# A nanobody against a putative ribosomal-protein-alanine acetyltransferase

The starting design is a nanobody (VHH) that lays its CDR3 loop across strands, loops and a helix of a putative ribosomal-protein-alanine acetyltransferase from Methanobacteriales. All structures and binding effects here are computed and would need experiments to confirm them.

Target: MIIECSKCTLREWKHSDLENLVENANNLNIASNMRDGFPFPYTHEHGRQWIEIAKDNDCFFAITVKNEAVGGIGLTLGEDIERISAEVGYWLGEVHWGRGIISSALKGVVDYGFNELKLERIFAVPLEQNTASRRVLEKNGFDLEGILRNSVIKFDKIYNQTLYARIK

Starting binder: QGQLVESGGGLVQPGGSLRLSCADAGSIFSSEYLAWYRQAPGKERELVARINIRGRATYADFVKGRFTISRDNAKSTLYLQMNSLKPEDTAMYYCARIRAYSMSIDFYWGQGTRVTVSA

Predicted structure:
Amino acid sequence: MIIECSKCTLREWKHSDLENLVENANNLNIASNMRDGFPFPYTHEHGRQWIEIAKDNDCFFAITVKNEAVGGIGLTLGEDIERISAEVGYWLGEVHWGRGIISSALKGVVDYGFNELKLERIFAVPLEQNTASRRVLEKNGFDLEGILRNSVIKFDKIYNQTLYARIK
Amino acid sequence: QGQLVESGGGLVQPGGSLRLSCADAGSIFSSEYLAWYRQAPGKERELVARINIRGRATYADFVKGRFTISRDNAKSTLYLQMNSLKPEDTAMYYCARIRAYSMSIDFYWGQGTRVTVSA
Repeated sequence: MIIECSKCTLREWKHSDLENLVENANNLNIASNMRDGFPFPYTHEHGRQWIEIAKDNDCFFAITVKNEAVGGIGLTLGEDIERISAEVGYWLGEVHWGRGIISSALKGVVDYGFNELKLERIFAVPLEQNTASRRVLEKNGFDLEGILRNSVIKFDKIYNQTLYARIK
Repeated sequence: QGQLVESGGGLVQPGGSLRLSCADAGSIFSSEYLAWYRQAPGKERELVARINIRGRATYADFVKGRFTISRDNAKSTLYLQMNSLKPEDTAMYYCARIRAYSMSIDFYWGQGTRVTVSA
């Protein structure tokens, strides 16, 4: 599965991506905005586990530039009555920030989710203070639906999330 | 989510067999991946086998065809058939539910069942 985007190519994760994955993911400025299951330090063992789970997955993609994995983007499909929805998540190596790569990848994944997976709704829940992620969502036509107060804890501090969604 | 409950461990002679079971009381297995891990005294917990919702299995190299992981989604039960057991297989065996999000992995562990292989 390959999704060609204006500033990157999305493809399935491969074992050969391990060194690039670890190098780019091992960054606290990335991990601090993620679930605890995205660890810091990010080790080779963490990368091997991720690639094994994500490999051959139709919803989890490596973001590639010049065939090198520089980040990840994917859809977590809803279950039961929420099966028409998916949560989108993404990250990018810090040296690649500010070049429109995530915005390009997000457009590609949204089109894939609506057109191929037949989703009716795609949403994201970035931390309220994650202004970069919020701008990417807004530029891609996601609407702010609300603020989820005191919804998460990270590093022993409580934070708000924002709920953004795009409807088909 | 209920609590994962392992069973089927015990004492067995080398070359013997055991079948481990894991049930998720009070909830349905909805994760993409279920797994068996093991931990011998003084060692780190290590993967034994993993299976996705569609039944594709991945095994650690030390398994070498001796173990088979399977799942019965209708019964919300995960199994590990262990054949040709060796003393080095002696460990606490843990069931794990693995929820994969688009960028992260969450583990949810059972309490474990002991397997002892000795003459």

Numbering is sequential along each chain, with no antibody scheme. Binder Met103 sits among target Met34, Ile73, Tyr90 and Trp91, while CDR2 arginines pair with target Glu52 and Asp56. Each step makes swaps in the template, the best binder so far, and is compared with it.

## The target's helix and Phe60

What happens with Arg50His + Arg56Tyr + Ala100Trp? The arginines form salt bridges to target Glu52 and Asp56, and the alanine rests on target Phe60. The design ranks far worse and has no reliable pose. Lost charge pairing or an oversized tryptophan could be responsible.

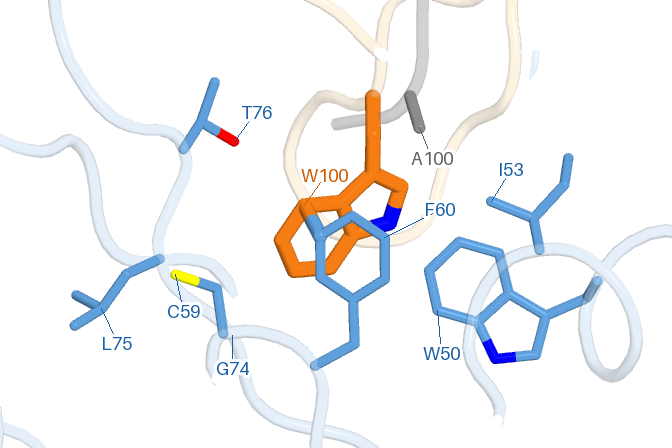
Ala100Trp beside target Trp50, Ile53 and Phe60, with the old side chain gray, the new one orange and target residues blue. Only one of the repeated predictions is pictured each time, with dashes for its possible hydrogen bonds; only those that persist from model to model count as bonds in the text.

How does Tyr101Phe + Ile105Asn fare? The tyrosine hydrogen-bonds to target Arg35, and the isoleucine lies against target Gln49, Trp50 and Ile53. The modelled interface deteriorates, and the binder's placement becomes uncertain. Removing the hydroxyl or putting an amide on a largely nonpolar patch may be costly.

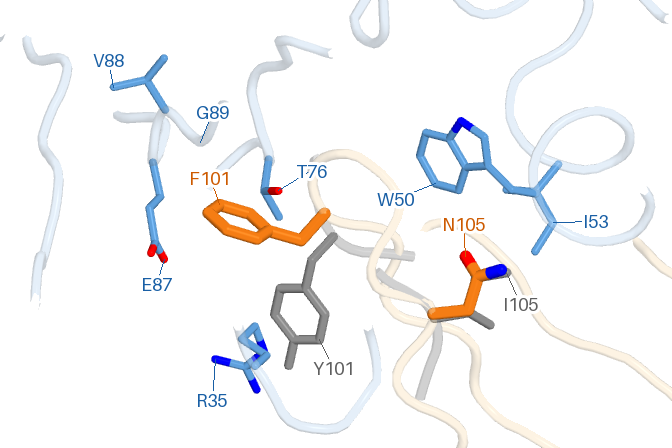
Tyr101Phe + Ile105Asn near target Arg35, Trp50 and Ile53.

What does Tyr33Thr + Asn52Ser + Ala100Leu do? The tyrosine touches target Ile53, the asparagine has no steady partner, and the alanine meets target Phe60. The modelled interface improves, and this becomes the template. In a shifted pose, binder Leu100 spans target Trp50, Ile53, Ala54, Asn57 and Phe60, while the threonine and serine hydrogen-bond to target Asn57 and Asp58, respectively. Leucine plausibly fills space that alanine left empty, though any of the swaps may contribute.

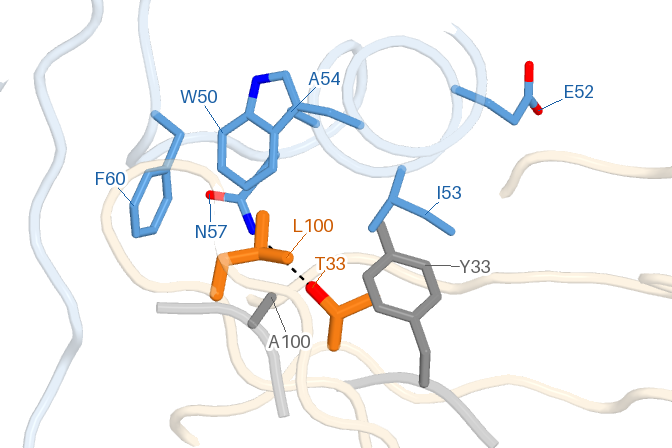
Ala100Leu and Tyr33Thr with target Trp50, Ile53, Asn57 and Phe60.

Where does Arg50Asn + Ile98Met + Arg99Lys lead? Binder Arg50 pairs with target Glu52 and Asp56, the isoleucine grazes target Ile53, and binder Arg99 engages target Glu79 and the Leu77 backbone. The result ranks worse. Methionine settles against target Ile53 and lysine keeps the Glu79 salt bridge, but the other bridges and the backbone bond disappear, which probably outweighs the added packing.

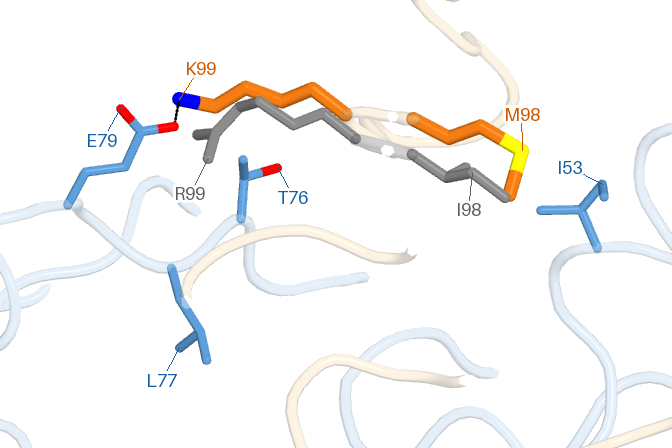
Arg99Lys and Ile98Met near target Ile53, Leu77 and Glu79.

What comes of Leu100Tyr + Ser104Asn? The leucine sits between the target's helix and Phe60, and the serine touches target Gly37. The modelled interface deteriorates sharply, leaving no dependable pose. Together with the earlier tryptophan, this suggests limited room at binder position 100.

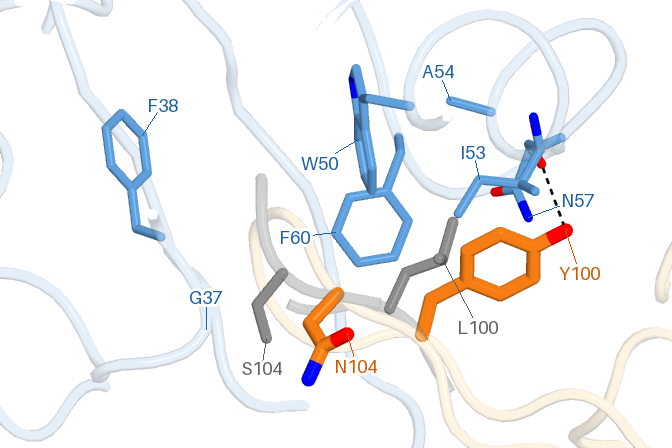
Leu100Tyr + Ser104Asn with target Gly37, Trp50 and Phe60.

## The target's strands and the loop around Asp56

Does Tyr101Met + Ser102Tyr change anything? The original tyrosine leans on target Arg35 and Thr76, and the serine hydrogen-bonds to the target's Tyr90 backbone. The design ranks about the same, so the template stays. Methionine keeps the same neighbours, while the new tyrosine reaches target Met34, Arg35 and Gly89 and bonds to Glu87. The contacts do not explain why this brings no gain.

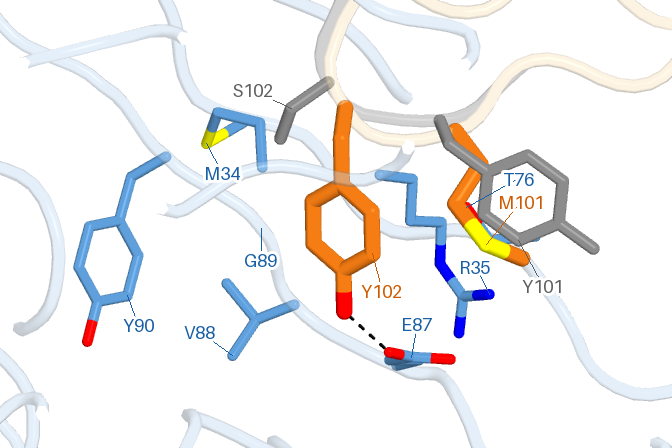
Ser102Tyr and Tyr101Met beside target Met34, Arg35 and Glu87.

What follows from Arg54Lys + Met103Phe? The arginine touches target Asp58, and the methionine now lies among target Leu21, Phe38, Tyr42, Trp50 and Trp91. This ranks better and becomes the template. Lysine forms a salt bridge with target Asp58, while phenylalanine contacts target Phe38, Trp50, Phe60, Tyr90 and Trp91, along with strand residues Gly72, Ile73 and Gly89. Both the charge pair and a flat ring in an aromatic pocket may help.

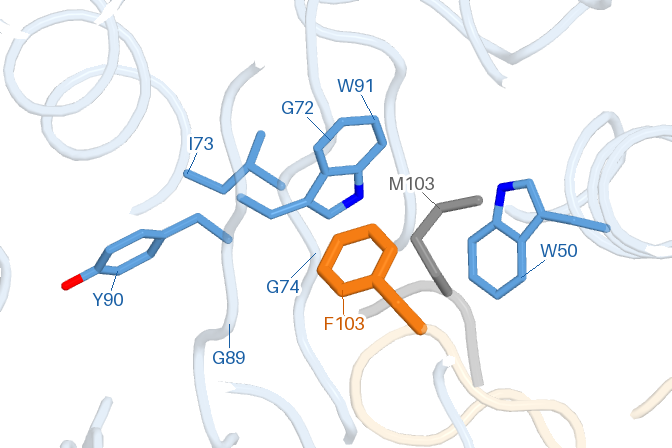
Met103Phe among target Trp50, Ile73, Tyr90 and Trp91.

How about Arg56Asn + Tyr101Arg? The original arginine bridges target Glu52 and Asp56 near Lys55, and the tyrosine hydrogen-bonds to target Arg35 and Glu87. The ranking is essentially unchanged, and the template is kept. Asparagine bonds to target Asp56, while the new arginine sits by target Arg35. Relief of one like-charge pairing may offset the creation of another.

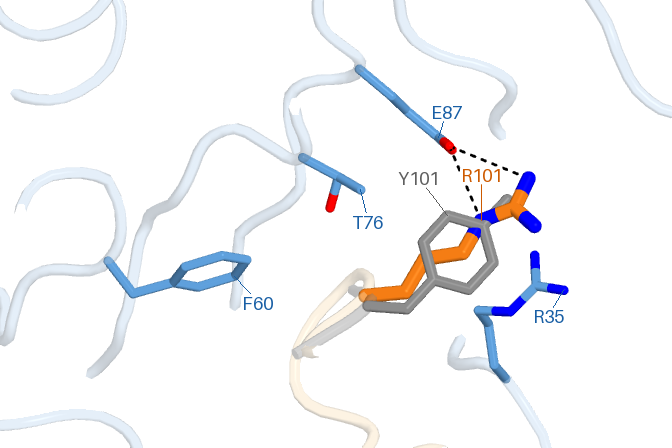
Tyr101Arg near target Arg35, Thr76 and Glu87.

What is the effect of Thr33Tyr + Thr58Tyr? The first threonine only brushes target Ile53, and the second hydrogen-bonds to target Glu52. The modelled interface deteriorates. Binder Tyr58 keeps that bond, and binder Tyr33 covers target Ile53, Asp56 and Asn57. However, binder Ser52 trades target Asp56 for Asp58, so the rings may be displacing their neighbours.

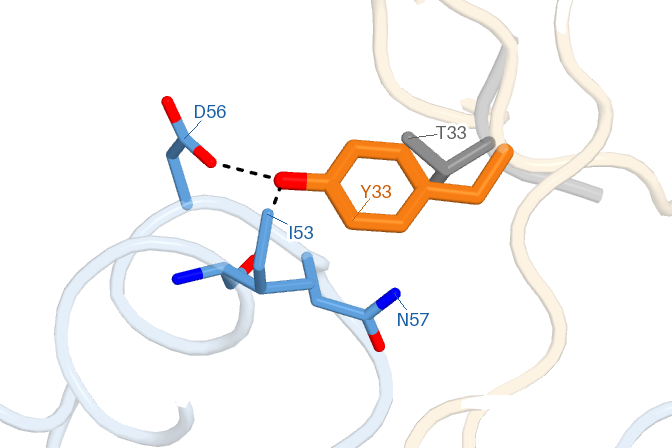
Thr33Tyr with target Ile53, Asp56 and Asn57, the old binder overlaid on the new pose.

How does Thr33Leu + Phe103Ile compare? The threonine lightly touches target Ile53, and the phenylalanine occupies the aromatic pocket. The pair ranks worse. Leucine rests on target Ile53, while the new isoleucine retains target Phe38, Trp50 and Trp91 but loses Phe60 and most other strand contacts. A smaller, branched side chain probably fills the pocket less well.

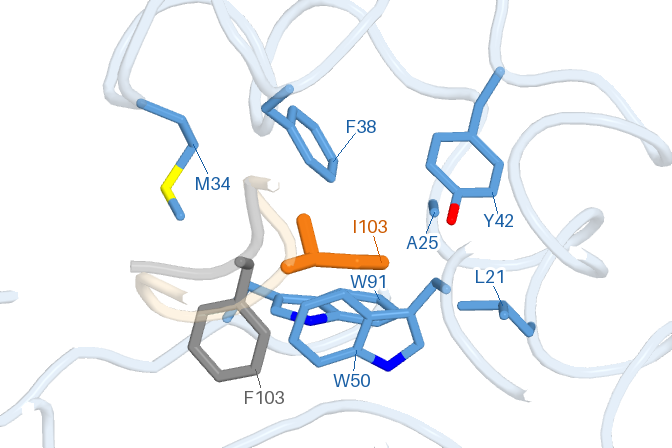
Phe103Ile among target Phe38, Tyr42, Trp50 and Trp91.

## The charged rim and the aromatic pocket

What does Glu32Asn + Ser102Asn bring? The glutamate lies near the like charge of target Glu79, and the serine's backbone bonds to target Thr76. The modelled interface improves, and both swaps enter the template. Binder Asn32 has no steady contact, while binder Asn102 keeps the backbone bond and adds a hydrogen bond to target Glu87. Reduced repulsion, the new bond or both could explain the gain.

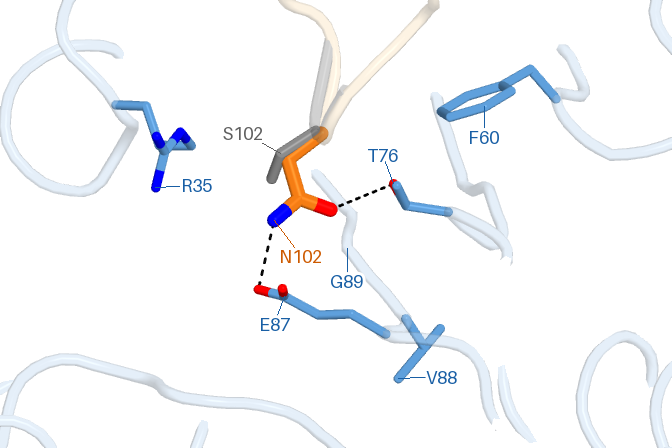
Ser102Asn beside target Arg35, Thr76 and Glu87.

And Arg56Ala + Arg99Tyr + Leu100Tyr? The arginines pair with target Glu52, Asp56 and Glu79, and the leucine nestles against the target's helix and Phe60. This ranks far worse, with no trustworthy placement. Crowding at position 100 is again plausible, possibly compounded by removing both positive charges.

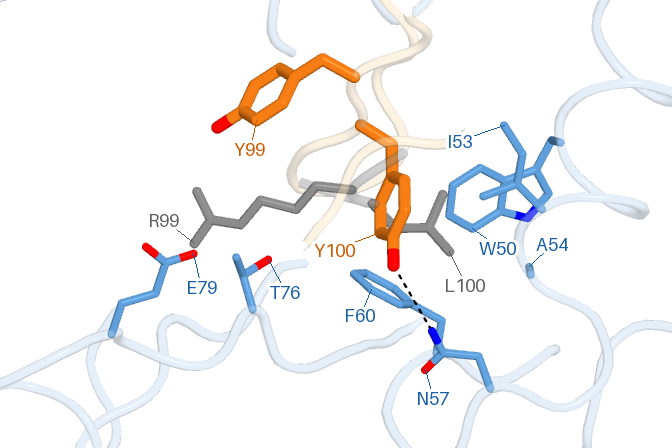
Leu100Tyr and Arg99Tyr near target Trp50, Phe60 and Glu79.

How does Arg56Tyr + Asn102Asp turn out? The arginine bridges target Glu52 and Asp56, and the asparagine bonds to target Glu87. The design ranks worse. Tyrosine merely skims target Asp58, and aspartate exchanges the Glu87 bond for a salt bridge to target Arg35. Making the binder more negative probably suits this acidic surface poorly.

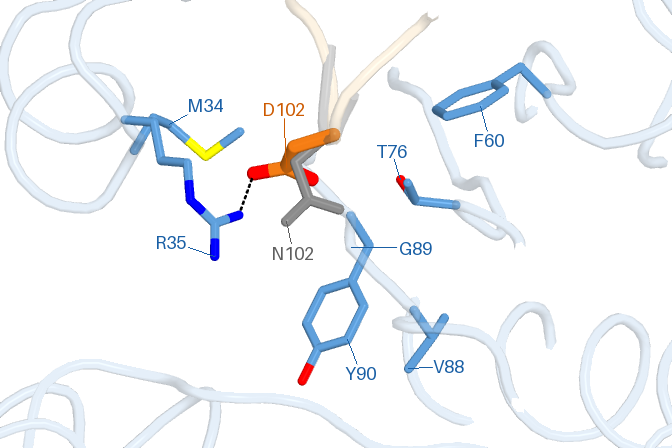
Asn102Asp with target Met34, Arg35 and Thr76.

What happens with Lys54Asn + Arg97Lys? The original residues form salt bridges to target Asp58 and Glu79, respectively. The modelled interface deteriorates. Asparagine offers target Asp58 only a hydrogen bond, and the new lysine finds no steady partner, perhaps for lack of reach. Losing these charge pairs is the likely cost.

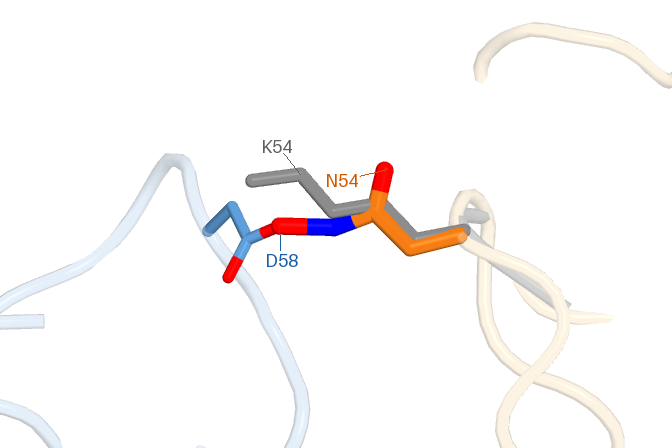
Lys54Asn beside target Asp58, the old binder overlaid on the new pose.

Where does Arg99Lys + Tyr101Phe + Asn102Asp land? The arginine holds target Glu79 and the Leu77 backbone, while the other two hydrogen-bond to target Glu87. It ranks worse than the template. Lysine scarcely reaches the target, and phenylalanine and aspartate contact target Arg35 without bonding to Glu87. Similar shapes apparently cannot replace these polar links.

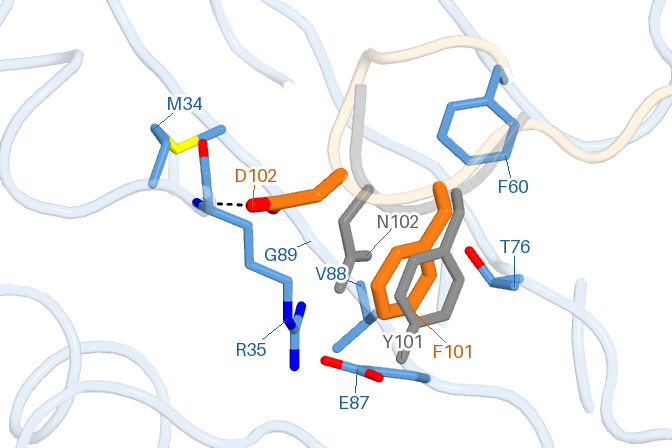
Asn102Asp and Tyr101Phe near target Arg35, Thr76 and Glu87.

What results from Arg97Ser + Phe103Tyr? The arginine pairs with target Glu79, and the phenylalanine sits in the aromatic pocket. The modelled interface deteriorates. Serine makes no lasting contact, while tyrosine stays in the pocket and bonds to the backbone of target Phe61 and Ile73. Those bonds may not repay burying a hydroxyl, or the lost salt bridge may dominate.

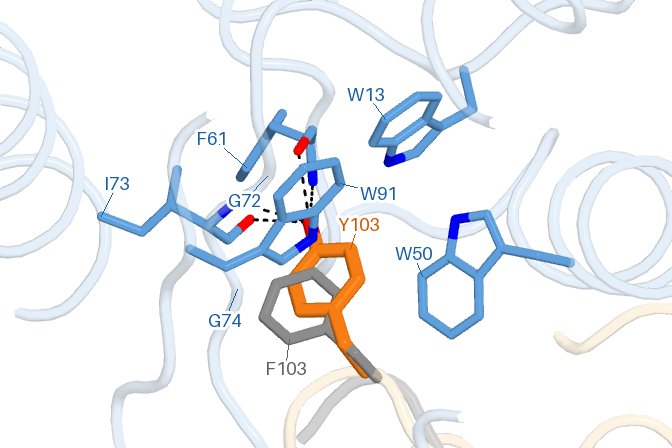
Phe103Tyr among target Trp13, Trp50, Phe61 and Ile73.

How does Asn102Phe + Ser104Ala perform? The asparagine bonds to target Thr76 and Glu87, and the serine touches target Gly37. This step ranks worse. Alanine preserves the serine's contact, while phenylalanine lies against target Arg35, Glu87, Val88 and Gly89 without either hydrogen bond. The site may prefer a donor, which the tyrosine tolerated earlier could supply.

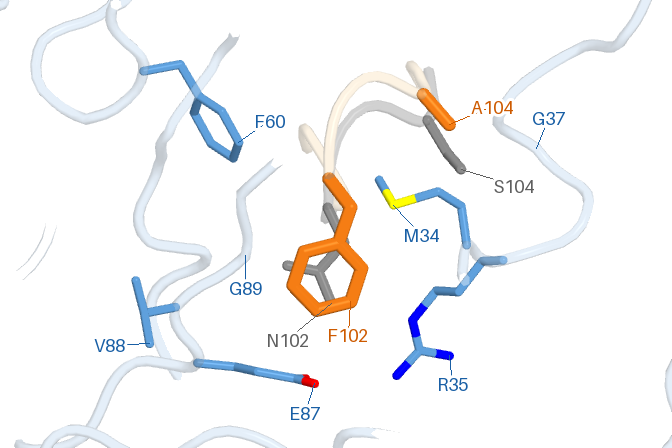
Asn102Phe + Ser104Ala with target Arg35, Gly37 and Glu87.

## The whole interface

The best design carries Glu32Asn + Tyr33Thr + Asn52Ser + Arg54Lys + Ala100Leu + Ser102Asn + Met103Phe. It ranks far better than the start, and its interface is predicted with confidence.

Final binder: QGQLVESGGGLVQPGGSLRLSCADAGSIFSSNTLAWYRQAPGKERELVARISIKGRATYADFVKGRFTISRDNAKSTLYLQMNSLKPEDTAMYYCARIRLYNFSIDFYWGQGTRVTVSA

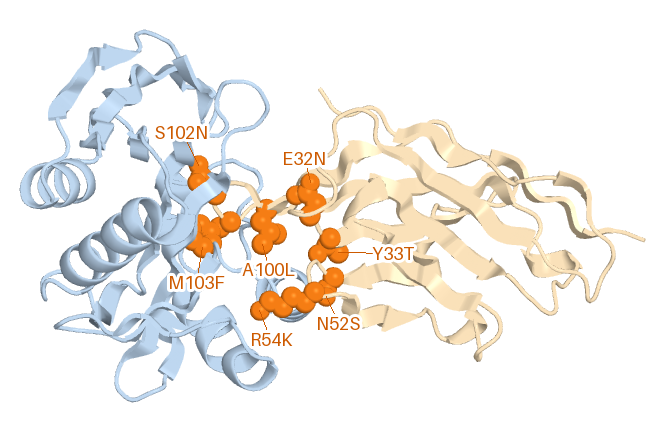
The final complex, with the target pale blue, the binder pale orange and side chains that differ from the start as orange spheres.

What does this target want from a binder? Every step combines swaps, so individual preferences are inferred. The predictions favor a nonpolar CDR3 core, with leucine at 100 between the target's helix and Phe60, phenylalanine at 103 in the aromatic pocket, and isoleucine at 105 against target Trp50.

Around that core, they favor positive charges facing target acids: binder Arg50 toward Glu52, Lys54 toward Asp58, and Arg97 and Arg99 toward Glu79. They also favor small polar residues at binder positions 33 and 52, and a neutral hydrogen-bond donor at 102 for target Glu87.

The predictions argue most strongly against large aromatic rings at binder position 100. They also discourage acids at 32 or 102, isoleucine or tyrosine at 103, and giving up salt bridges along the rim.